# Designing a minibinder against a phage protein

The site on this phage protein poses a problem of mixed chemistry. Aromatic and aliphatic side chains, spread over helix, strand and loop, lie among charged groups and exposed backbone. A binder has to cover the oily surface without burying polar groups that are left with no partner.

Target sequence: MKIEGLKIGQTVFVKGIITDIEKDEILDLEIHTSENNFYVNSSDVYASPIQQKIEVPQCVIDWVDDSRERDYEFDEWFDPDNHPLEVYKWLNCKNKRQADINALALVTLIVNGPDAVTVQKEKLYTVEIPNPNRNSKGCAKFRLEKLGDKVYLVKRKSKDVYQNKDSQKLTEQEIRKDFDWAWQQGFAEEVTE

Starting minibinder: MEKLPLKGSITKGNVTLEPYLIRKDDIDILVLIAIYKDEDGKTTTTTLYIDEDTGFQLSMERN

Structure prediction before any mutation:
């Protein structure tokens, strides 16, 4: 590994071998690397490097599960005529590098099963609309909320906003159906959790 | 339709929000008019009718 590509604070992994186990000690493992022996707590040790699993949309996972029940052969998963629209779009996104990554993710899901991937979370947004009525008390802003299949504009008092927090988390499609003007002008903010 | 005094407007980008208050069937209704001007200069208007006491949307119309 070239030292020029390394940064302070970067996480790295080092090959080590357990050379002693002492159950009654706080530092219960002795680890041998190429040049050093040192002691660690077993809870701080990983048997393999932590790897971030590839994210896969739920619709792809569902399609692969259904296709297994239909006894698909390996090549049938890659026939574009067999792809649902959303799976096709995912495999054929505009970014070529990402499309290659998505193809690898599909292979991983097929060969290694659903436990080898992580479900890609759909992006969610909150939408705040300023309230131009200056005589309005409480919260100065409206929020979009969903109830069933529909999205509504709702003014809530500041203390009540937290009671319906999940209903205020909307997809792009849910917002744009009746409130495309709000989406186009940047009233939507992505939820980062 | 009787309108209460206009309180003002807010503009962000190509959207203008104009408020009016009306009274119907003993409730105060906030009429929020969202006026959107697209890239071609075409104006689209969305009108929201909101129960002022509860803050819930009662109806919407698009023009």
């Amino acid at each position: 590994m070239k030292i020029e590509g390394l940064k302070i604070g970067q996480t790295v992994f080092v090959k080590g071998i357990i050379t002693d186990i002492e159950k009654d000690e706080i530092l219960d493992l002795e680890i041998h690397t190429s040049e050093n022996n040192f002691y660690v707590n077993s809870s701080d040790v990983y048997a393999s490097p932590i790897q971030q699993k590839i994210e896969v949309p739920q619709c792809v996972i569902d399609w692969v599960d259904d296709s297994r029940e239909r006894d698909y052969e390996f090549d049938e998963w890659f026939d574009p005529d067999n792809h649902p629209l959303e799976v096709y779009k995912w495999l054929n996104c505009k970014n070529k590098r990402q499309a290659d990554i998505n193809a690898l993710a599909l292979v991983t899901l097929i060969v290694n099963g659903p436990d080898a991937v992580t479900v890609q979370k759909e992006k969610l947004y909150t939408v705040e609309i300023p309230n131009p009525n200056r005589n309005s008390k409480g919260c100065a802003k409206f929020r979009l909320e969903k109830l069933g299949d529909k999205v509504y504009l709702v003014k809530r008092k500041s203390k009540d906003v937290y009671q319906n927090k999940d209903s205020q988390k909307l997809t792009e499609q849910e917002i744009r159906k009746d409130f495309d003007w709000a989406w186009q002008q940047g009233f939507a903010e992505e939820v980062t959790e | 339709m009787e309108k209460l005094p206009l309180k003002g407007s807010i503009t962000k980008g190509n959207v203008t929000l104009e408020p009016y208050l009306i009274r119907k069937d003993d409730i105060d209704i906030l009429v929020l008019i969202a006026i959107y001007k697209d890239e071609d200069g075409k104006t689209t208007t969305t009108t929201l009718y909101i129960d002022e006491d509860t803050g819930f949307q009662l109806s919407m119309e698009r023009n």

All structures and outcomes here are computed with a structure prediction model, and none is measured. Each trial is compared with the parent, the best design up to that point. Substitutions are always in the 63-residue binder, and every residue numbered above 100 belongs to the target.

## Trial 1

The variant combining lysine 12 to threonine and glycine 55 to tryptophan is classed as strongly affinity-reducing in the prediction. In the parent, Lys12 reaches from strand 1 to hydrogen bond with the target's Gly186 backbone and lie against Phe187. Gly55, in a loop, pairs backbone to backbone with the target's Lys155.

The variant cannot be placed on the target with confidence, so its contacts are unknown. Threonine may be too short, or tryptophan may crowd the loop.

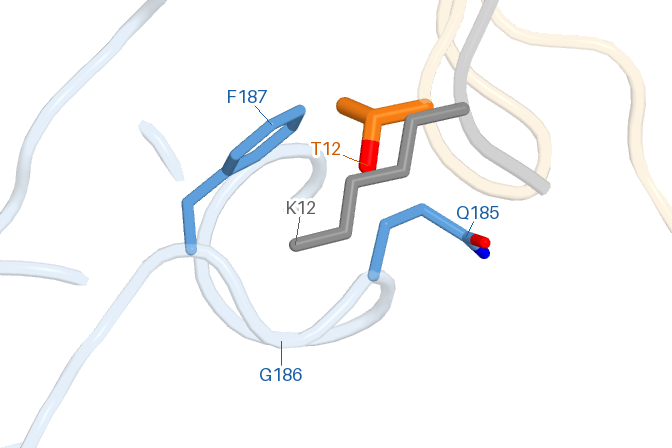
Lysine 12 to threonine, overlaid on the parent's pose near target Gln185, Gly186 and Phe187, with the old side chain gray, the new one orange and target residues blue. These views use one predicted model apiece and draw its polar contacts as dashes; the description keeps to bonds found in a majority of the models.

## Trial 2

With lysine 7 to glutamate and glycine 55 to valine, the binder is predicted to bind far worse. Lys7, on strand 1, only grazes the target loop from Pro132 to Asn135, and again no reliable complex emerges. Beta-branched valine may resist the backbone shape that Gly55 adopts beside the target's Lys155, though the charge reversal at position 7 could also contribute.

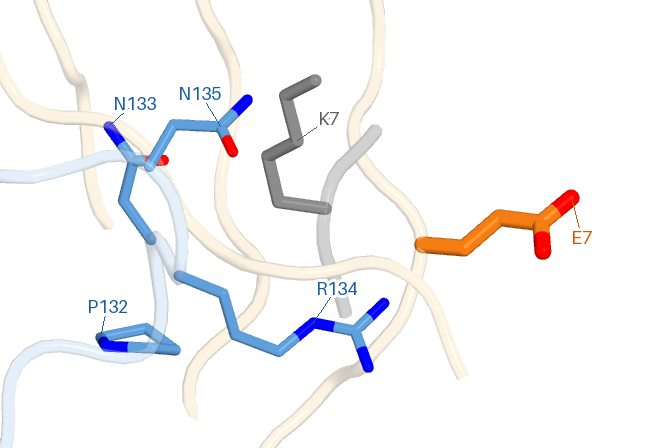
Lysine 7 to glutamate, overlaid on the parent's pose beside target Pro132, Asn133, Arg134 and Asn135.

## Trial 3

Modelling methionine 60 to glutamine with arginine 62 to lysine suggests essentially unchanged binding. Both positions lie on strand 5, where Met60 rests against the target's Asp178 and Arg62 forms a salt bridge with it. Gln60 only brushes Asp178 and Phe179, and Lys62 finds no lasting partner. The original contacts therefore seem to contribute little. The parent stays.

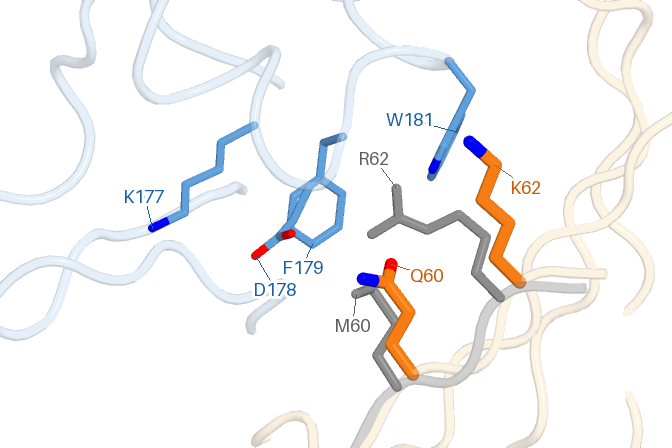
Methionine 60 to glutamine and arginine 62 to lysine, near target Lys177, Asp178, Phe179 and Trp181.

## Trial 4

Under methionine 60 to arginine and arginine 62 to tyrosine, predicted affinity moves downward, and the binder's placement becomes uncertain. Since trial 3 gives up the same contacts with the target's Asp178 at no evident cost, the incoming side chains are the likelier cause. The old contacts do not explain which one, or why.

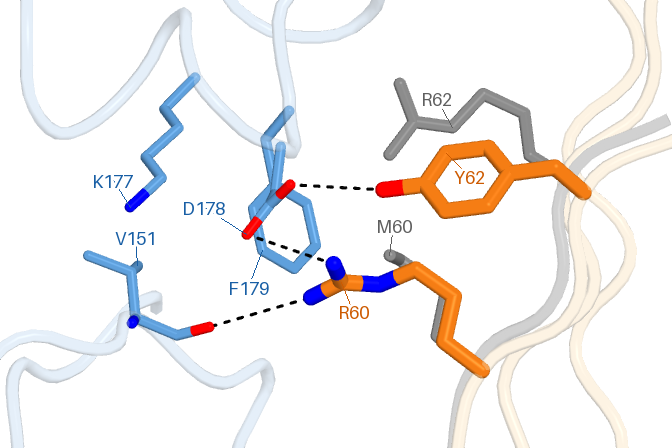
Methionine 60 to arginine and arginine 62 to tyrosine, near target Val151, Lys177, Asp178 and Phe179.

## Trial 5

Predicted affinity for glutamine 57 to leucine with methionine 60 to arginine goes down sharply. In the parent, loop residue Gln57 lies against the target's Tyr152 and hydrogen bonds to the Leu153 backbone through both its main chain and its side chain. Leucine cannot supply the side-chain bond. However, the variant has no dependable binding mode and shares Arg60 with trial 4, so either substitution could be responsible.

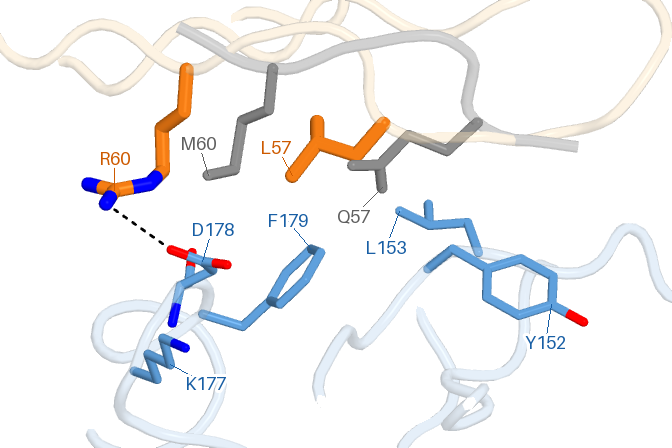
Glutamine 57 to leucine and methionine 60 to arginine, with target Tyr152, Leu153, Lys177, Asp178 and Phe179.

## Trial 6

The computed outcome for lysine 7 to glutamine with alanine 34 to tryptophan, relative to the parent, is a large loss. Ala34, on strand 3, sits directly against the target's Trp181, whereas Lys7 is peripheral. The model settles on no convincing complex. A plausible reading is that an indole ring cannot fit where a methyl group already meets the target.

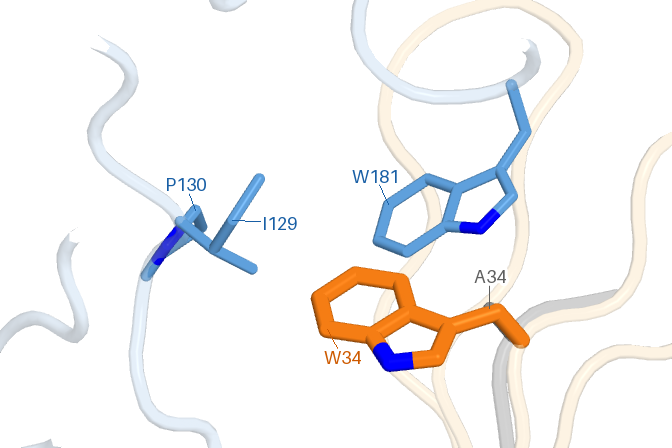
Alanine 34 to tryptophan, overlaid on the parent's pose near target Ile129, Pro130 and Trp181.

## Trial 7

Glycine 13 to leucine with leucine 17 to asparagine is classed as strongly affinity-reducing by the model. Gly13 sits in a loop that skims the target's Gln185, and Leu17, on strand 2, leans on Trp181. The variant's position is unresolved. Asparagine would put a polar amide against a hydrophobic surface, and losing glycine may also strain the loop.

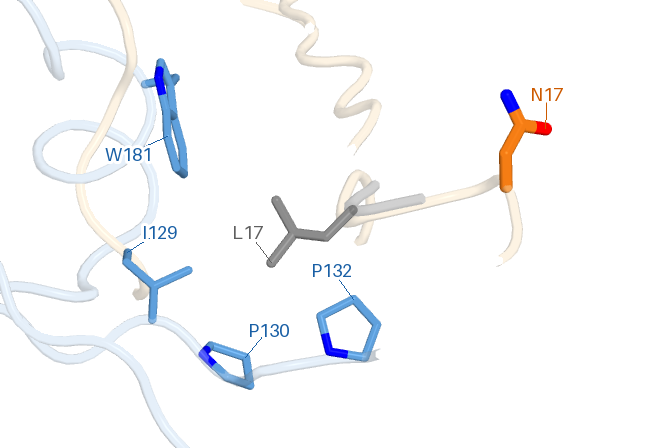
Leucine 17 to asparagine, overlaid on the parent's pose among target Ile129, Pro130, Pro132 and Trp181.

## Trial 8

With leucine 48 to phenylalanine and phenylalanine 56 to aspartate, the binder is predicted to bind better. On strand 4, Leu48 reaches only the target's Phe179, while Phe48 also meets Leu153 and Trp181. In the loop, Asp56 trades hydrophobic contact with the target's Val154 for a salt bridge to Arg156.

Elsewhere, binder Leu17 gains contact with Ile129, Ile50 with Leu153, and the Thr54 backbone bonds to Arg156. Gln57 loses its backbone pairing with Leu153, and Met60 leaves Asp178. Fuller hydrophobic packing and complementary charge may both help. The two substitutions carry forward.

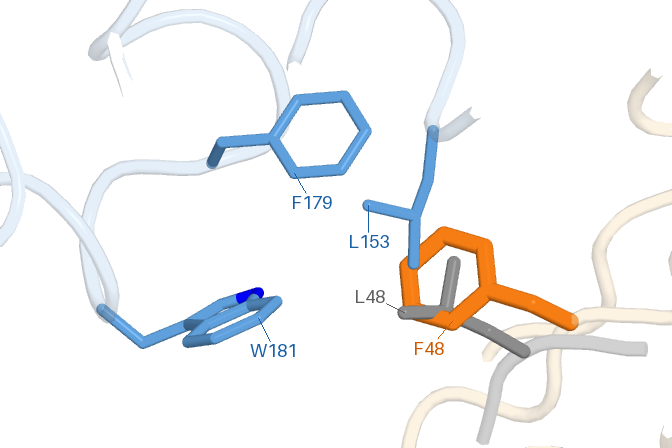
Leucine 48 to phenylalanine, with target Leu153, Phe179 and Trp181.

## Trial 9

Modelling serine 9 to asparagine with leucine 32 to phenylalanine suggests poorer binding. Position 9, on strand 1, loses its faint contact with the target's Pro132. On strand 3, Leu32 lies against that proline, but Phe32 meets Ile129, Phe142 and Leu153 instead. Meanwhile binder Leu17 loses Ile129 and Pro130. The ring may be gaining its contacts by displacing a well-seated neighbour. The parent stays.

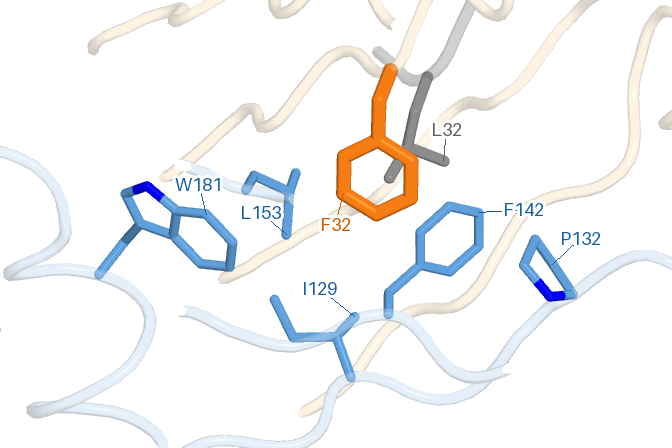
Leucine 32 to phenylalanine, among target Ile129, Pro132, Phe142, Leu153 and Trp181.

## Trial 10

Under leucine 30 to glutamine and glutamate 39 to lysine, predicted affinity moves upward. Gln30, on strand 3, keeps leucine's contact with the target's Phe142 and adds a hydrogen bond to Lys155. Binder Leu32 now also reaches Phe142, while the Glu52 backbone gives up a bond to Lys155.

Glutamine seems suited to this boundary, offering methylenes to the ring and an amide to the charge. Loop position 39 makes no persistent target contact in either form, though an indirect effect is possible. Both substitutions join the parent.

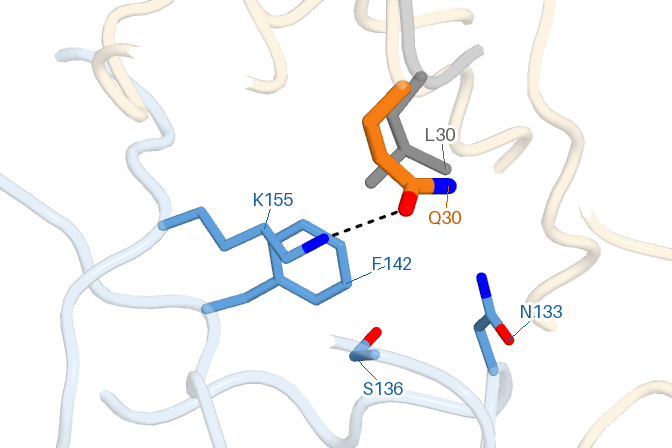
Leucine 30 to glutamine, near target Asn133, Ser136, Phe142 and Lys155.

## Trial 11

Predicted affinity for leucine 17 to tyrosine with glutamate 18 to alanine goes down. Leu17 nestles among the target's Ile129, Pro130, Pro132 and Trp181. Tyr17 keeps Ile129 and Trp181 and reaches Phe187, but leaves both prolines. Position 18, also on strand 2, has no stable contact before or after.

Binder Asn14 loses its backbone bond to Gln185, and Leu32 shifts from Pro132 to Leu153. New contacts from Pro19 to Asn133 and from Glu52 to Lys137 apparently do not compensate.

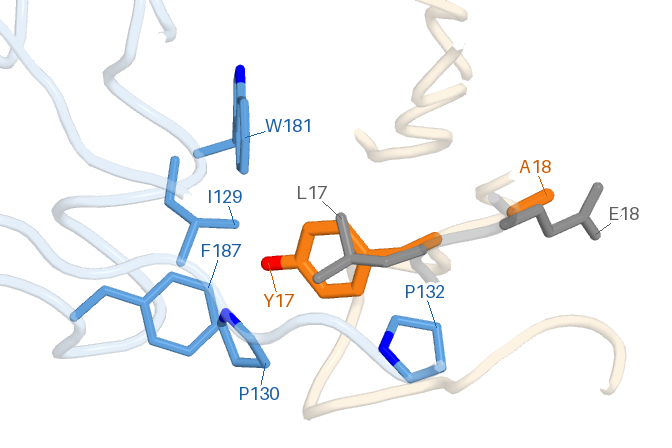
Leucine 17 to tyrosine and glutamate 18 to alanine, with target Ile129, Pro130, Pro132, Trp181 and Phe187.

## Trial 12

Against the parent, the computed outcome for leucine 17 to phenylalanine with phenylalanine 48 to tyrosine is a loss. Like tyrosine before it, Phe17 exchanges the target's prolines for Phe187. Tyr48 keeps the contacts of Phe48 and adds a hydrogen bond to Trp181, and binder Asn14 settles against Gln185.

The recurring pattern suggests that branched leucine fits position 17 better than a flat ring. A cost from burying the Tyr48 hydroxyl cannot be excluded.

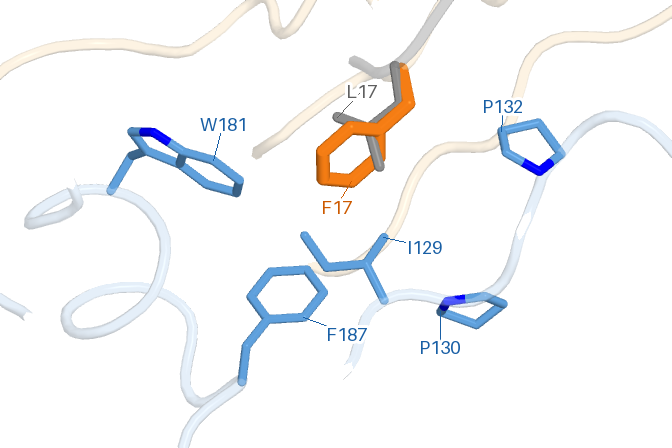
Leucine 17 to phenylalanine, with target Ile129, Pro130, Pro132, Trp181 and Phe187.

## Trial 13

Aspartate 56 to arginine with glutamine 57 to leucine is classed as strongly affinity-reducing in the prediction. The salt bridge to the target's Arg156 disappears, and Arg56 finds no replacement partner, possibly because like charges repel. Leu57 still touches Tyr152 but no longer bonds to the Leu153 backbone. Binder Thr54 also lets go of Arg156.

Binder Leu6, Ile10 and Lys12 gain contacts with Asn133, Pro130 and Gln185 respectively, but these seem to count for less than the loop's lost polar bonds.

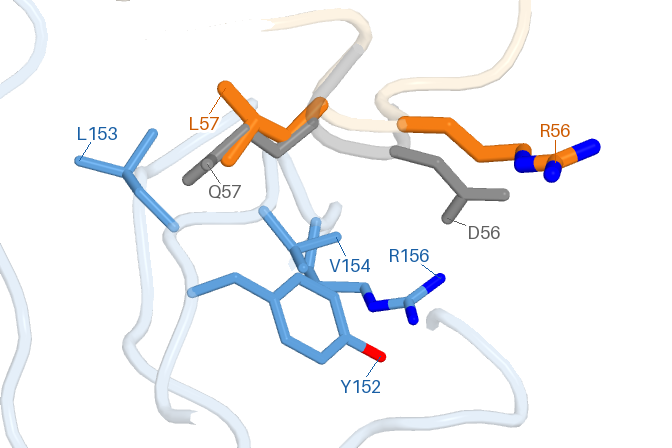
Aspartate 56 to arginine and glutamine 57 to leucine, along target Tyr152, Leu153, Val154 and Arg156.

## Trial 14

With proline 19 to alanine and isoleucine 33 to threonine, the binder is predicted to bind better. On strand 2, Ala19 keeps proline's contact with the target's Pro132 but drops Asn133. Position 33, on strand 3, does not engage the target in either form, while its neighbour Leu32 gains contact with Leu153.

These contacts explain little. Alanine restores a backbone NH and threonine favors strands, so the binder's sheet may simply form better. Both substitutions carry forward.

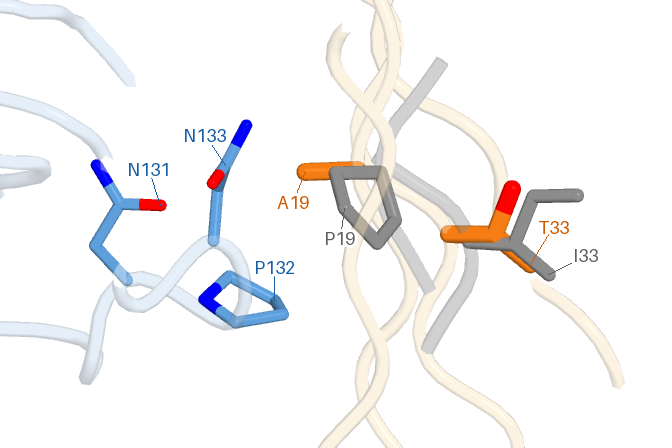
Proline 19 to alanine and isoleucine 33 to threonine, near target Asn131, Pro132 and Asn133.

## Trial 15

Modelling glutamine 30 to tryptophan with glycine 55 to glutamine suggests poorer binding. Trp30 spreads over the target's Asn131, Asn133, Ser136, Phe142 and Lys155, but loses the hydrogen bond to Lys155. Covering polar groups without pairing them may be costly.

Gln55 keeps glycine's backbone bonds to Lys155 and Arg156 and lies against Lys155, so those bonds do not strictly require glycine. However, neighbouring Thr54 loses its bond to Arg156, while binder Ala19 gains one to Asn133. The parent stays.

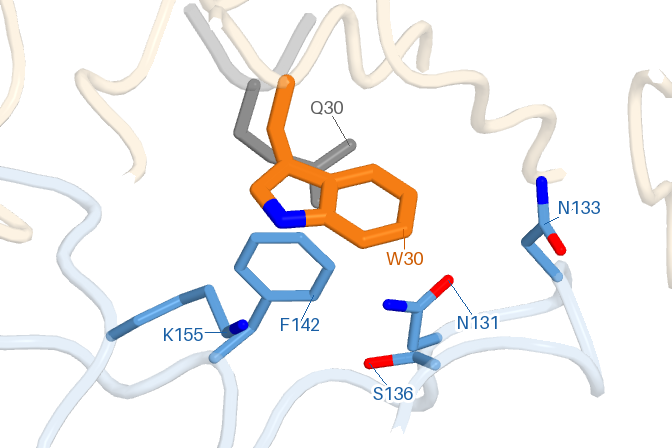
Glutamine 30 to tryptophan, with target Asn131, Asn133, Ser136, Phe142 and Lys155.

## Trial 16

Under glutamate 18 to leucine and glutamate 52 to serine, predicted affinity hardly moves. Position 18 only skims the target's Pro132 with either side chain. In the loop, Ser52 gives up the salt bridge to Lys155. Binder Gln30 shifts its packing from Phe142 to Lys155, and Lys7 and Ala19 meet Asn133. The salt bridge appears dispensable, or else these adjustments offset it. Neither substitution is kept.

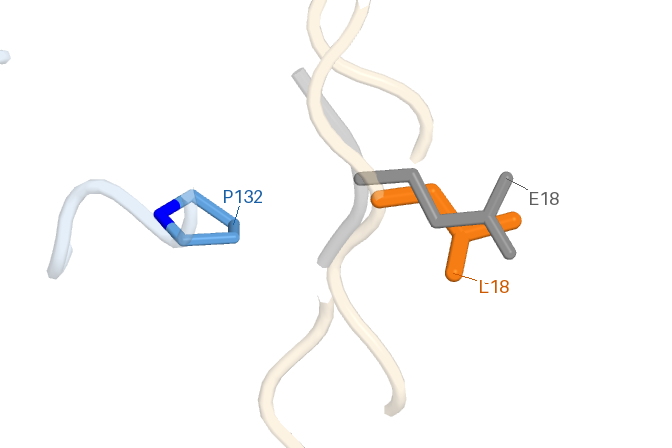
Glutamate 18 to leucine, beside target Pro132.

## Trial 17

Predicted affinity for glutamine 30 to leucine with aspartate 56 to phenylalanine, both returns to starting residues, goes down. Leu30 retains the target's Phe142 but cannot hydrogen bond to Lys155. Phe56 returns to Val154, and both the salt bridge and the Thr54 bond to Arg156 vanish. Binder Lys7 gains contact with Asn133, and the Glu52 backbone bonds to Lys155 again.

The result supports polar partners for the target's basic residues, without separating the contributions of positions 30 and 56.

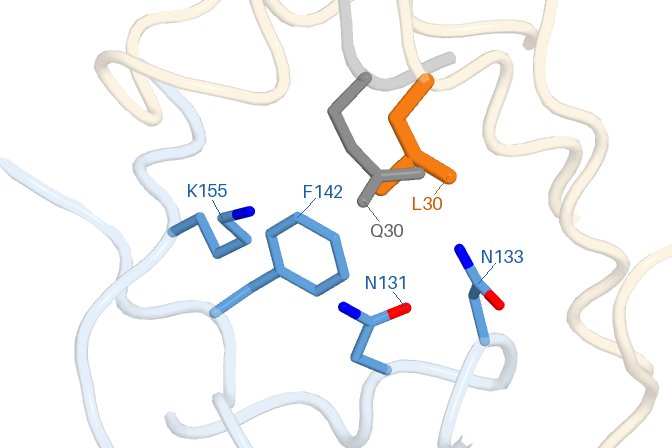
Glutamine 30 to leucine, near target Asn131, Asn133, Phe142 and Lys155.

## The resulting design

The best design is the variant from trial 14: MEKLPLKGSITKGNVTLEAYLIRKDDIDIQVLTAIYKDKDGKTTTTTFYIDEDTGDQLSMERN

It carries Ala19, Gln30, Thr33, Lys39, Phe48 and Asp56. Its modelled interface is confident, and it is predicted to bind far better than the starting design.

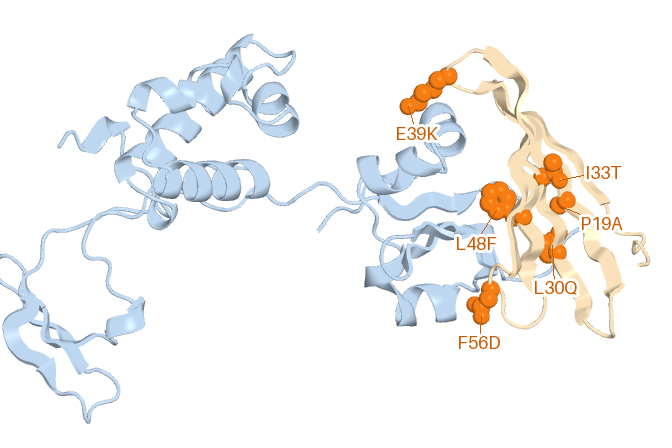
The whole final complex, with the target pale blue, the binder pale orange and side chains that differ from the start as orange spheres.

## What this target wants

The predictions favor a closely fitted hydrophobic centre over the target's Ile129, Pro130, Pro132, Phe142, Leu153, Phe179 and Trp181. On the binder, that means leucine at 17 and 32, small alanine at 19 and 34, and phenylalanine at 48, supported by Ile10, Val15, Tyr36 and Ile50.

Along the target strand from Tyr152 to Arg156, they favor polar partners: Gln30 for Lys155, Asp56 for Arg156 and Gln57 for the Leu153 backbone. The binder loop at Thr54 and Gly55 adds backbone hydrogen bonds, and glycine remains the safest choice at 55. The salt bridges from binder positions 52 and 62 appear less important.

Because substitutions come in pairs, individual attributions remain inferences. With that caveat, the predictions argue against aromatic rings at binder positions 17, 30, 32 and 34, asparagine at 17, arginine at 56 or 60, and leucine at 57. Extra bulk is favored only where it appears to fill hydrophobic space without unseating its neighbours or sacrificing a polar bond.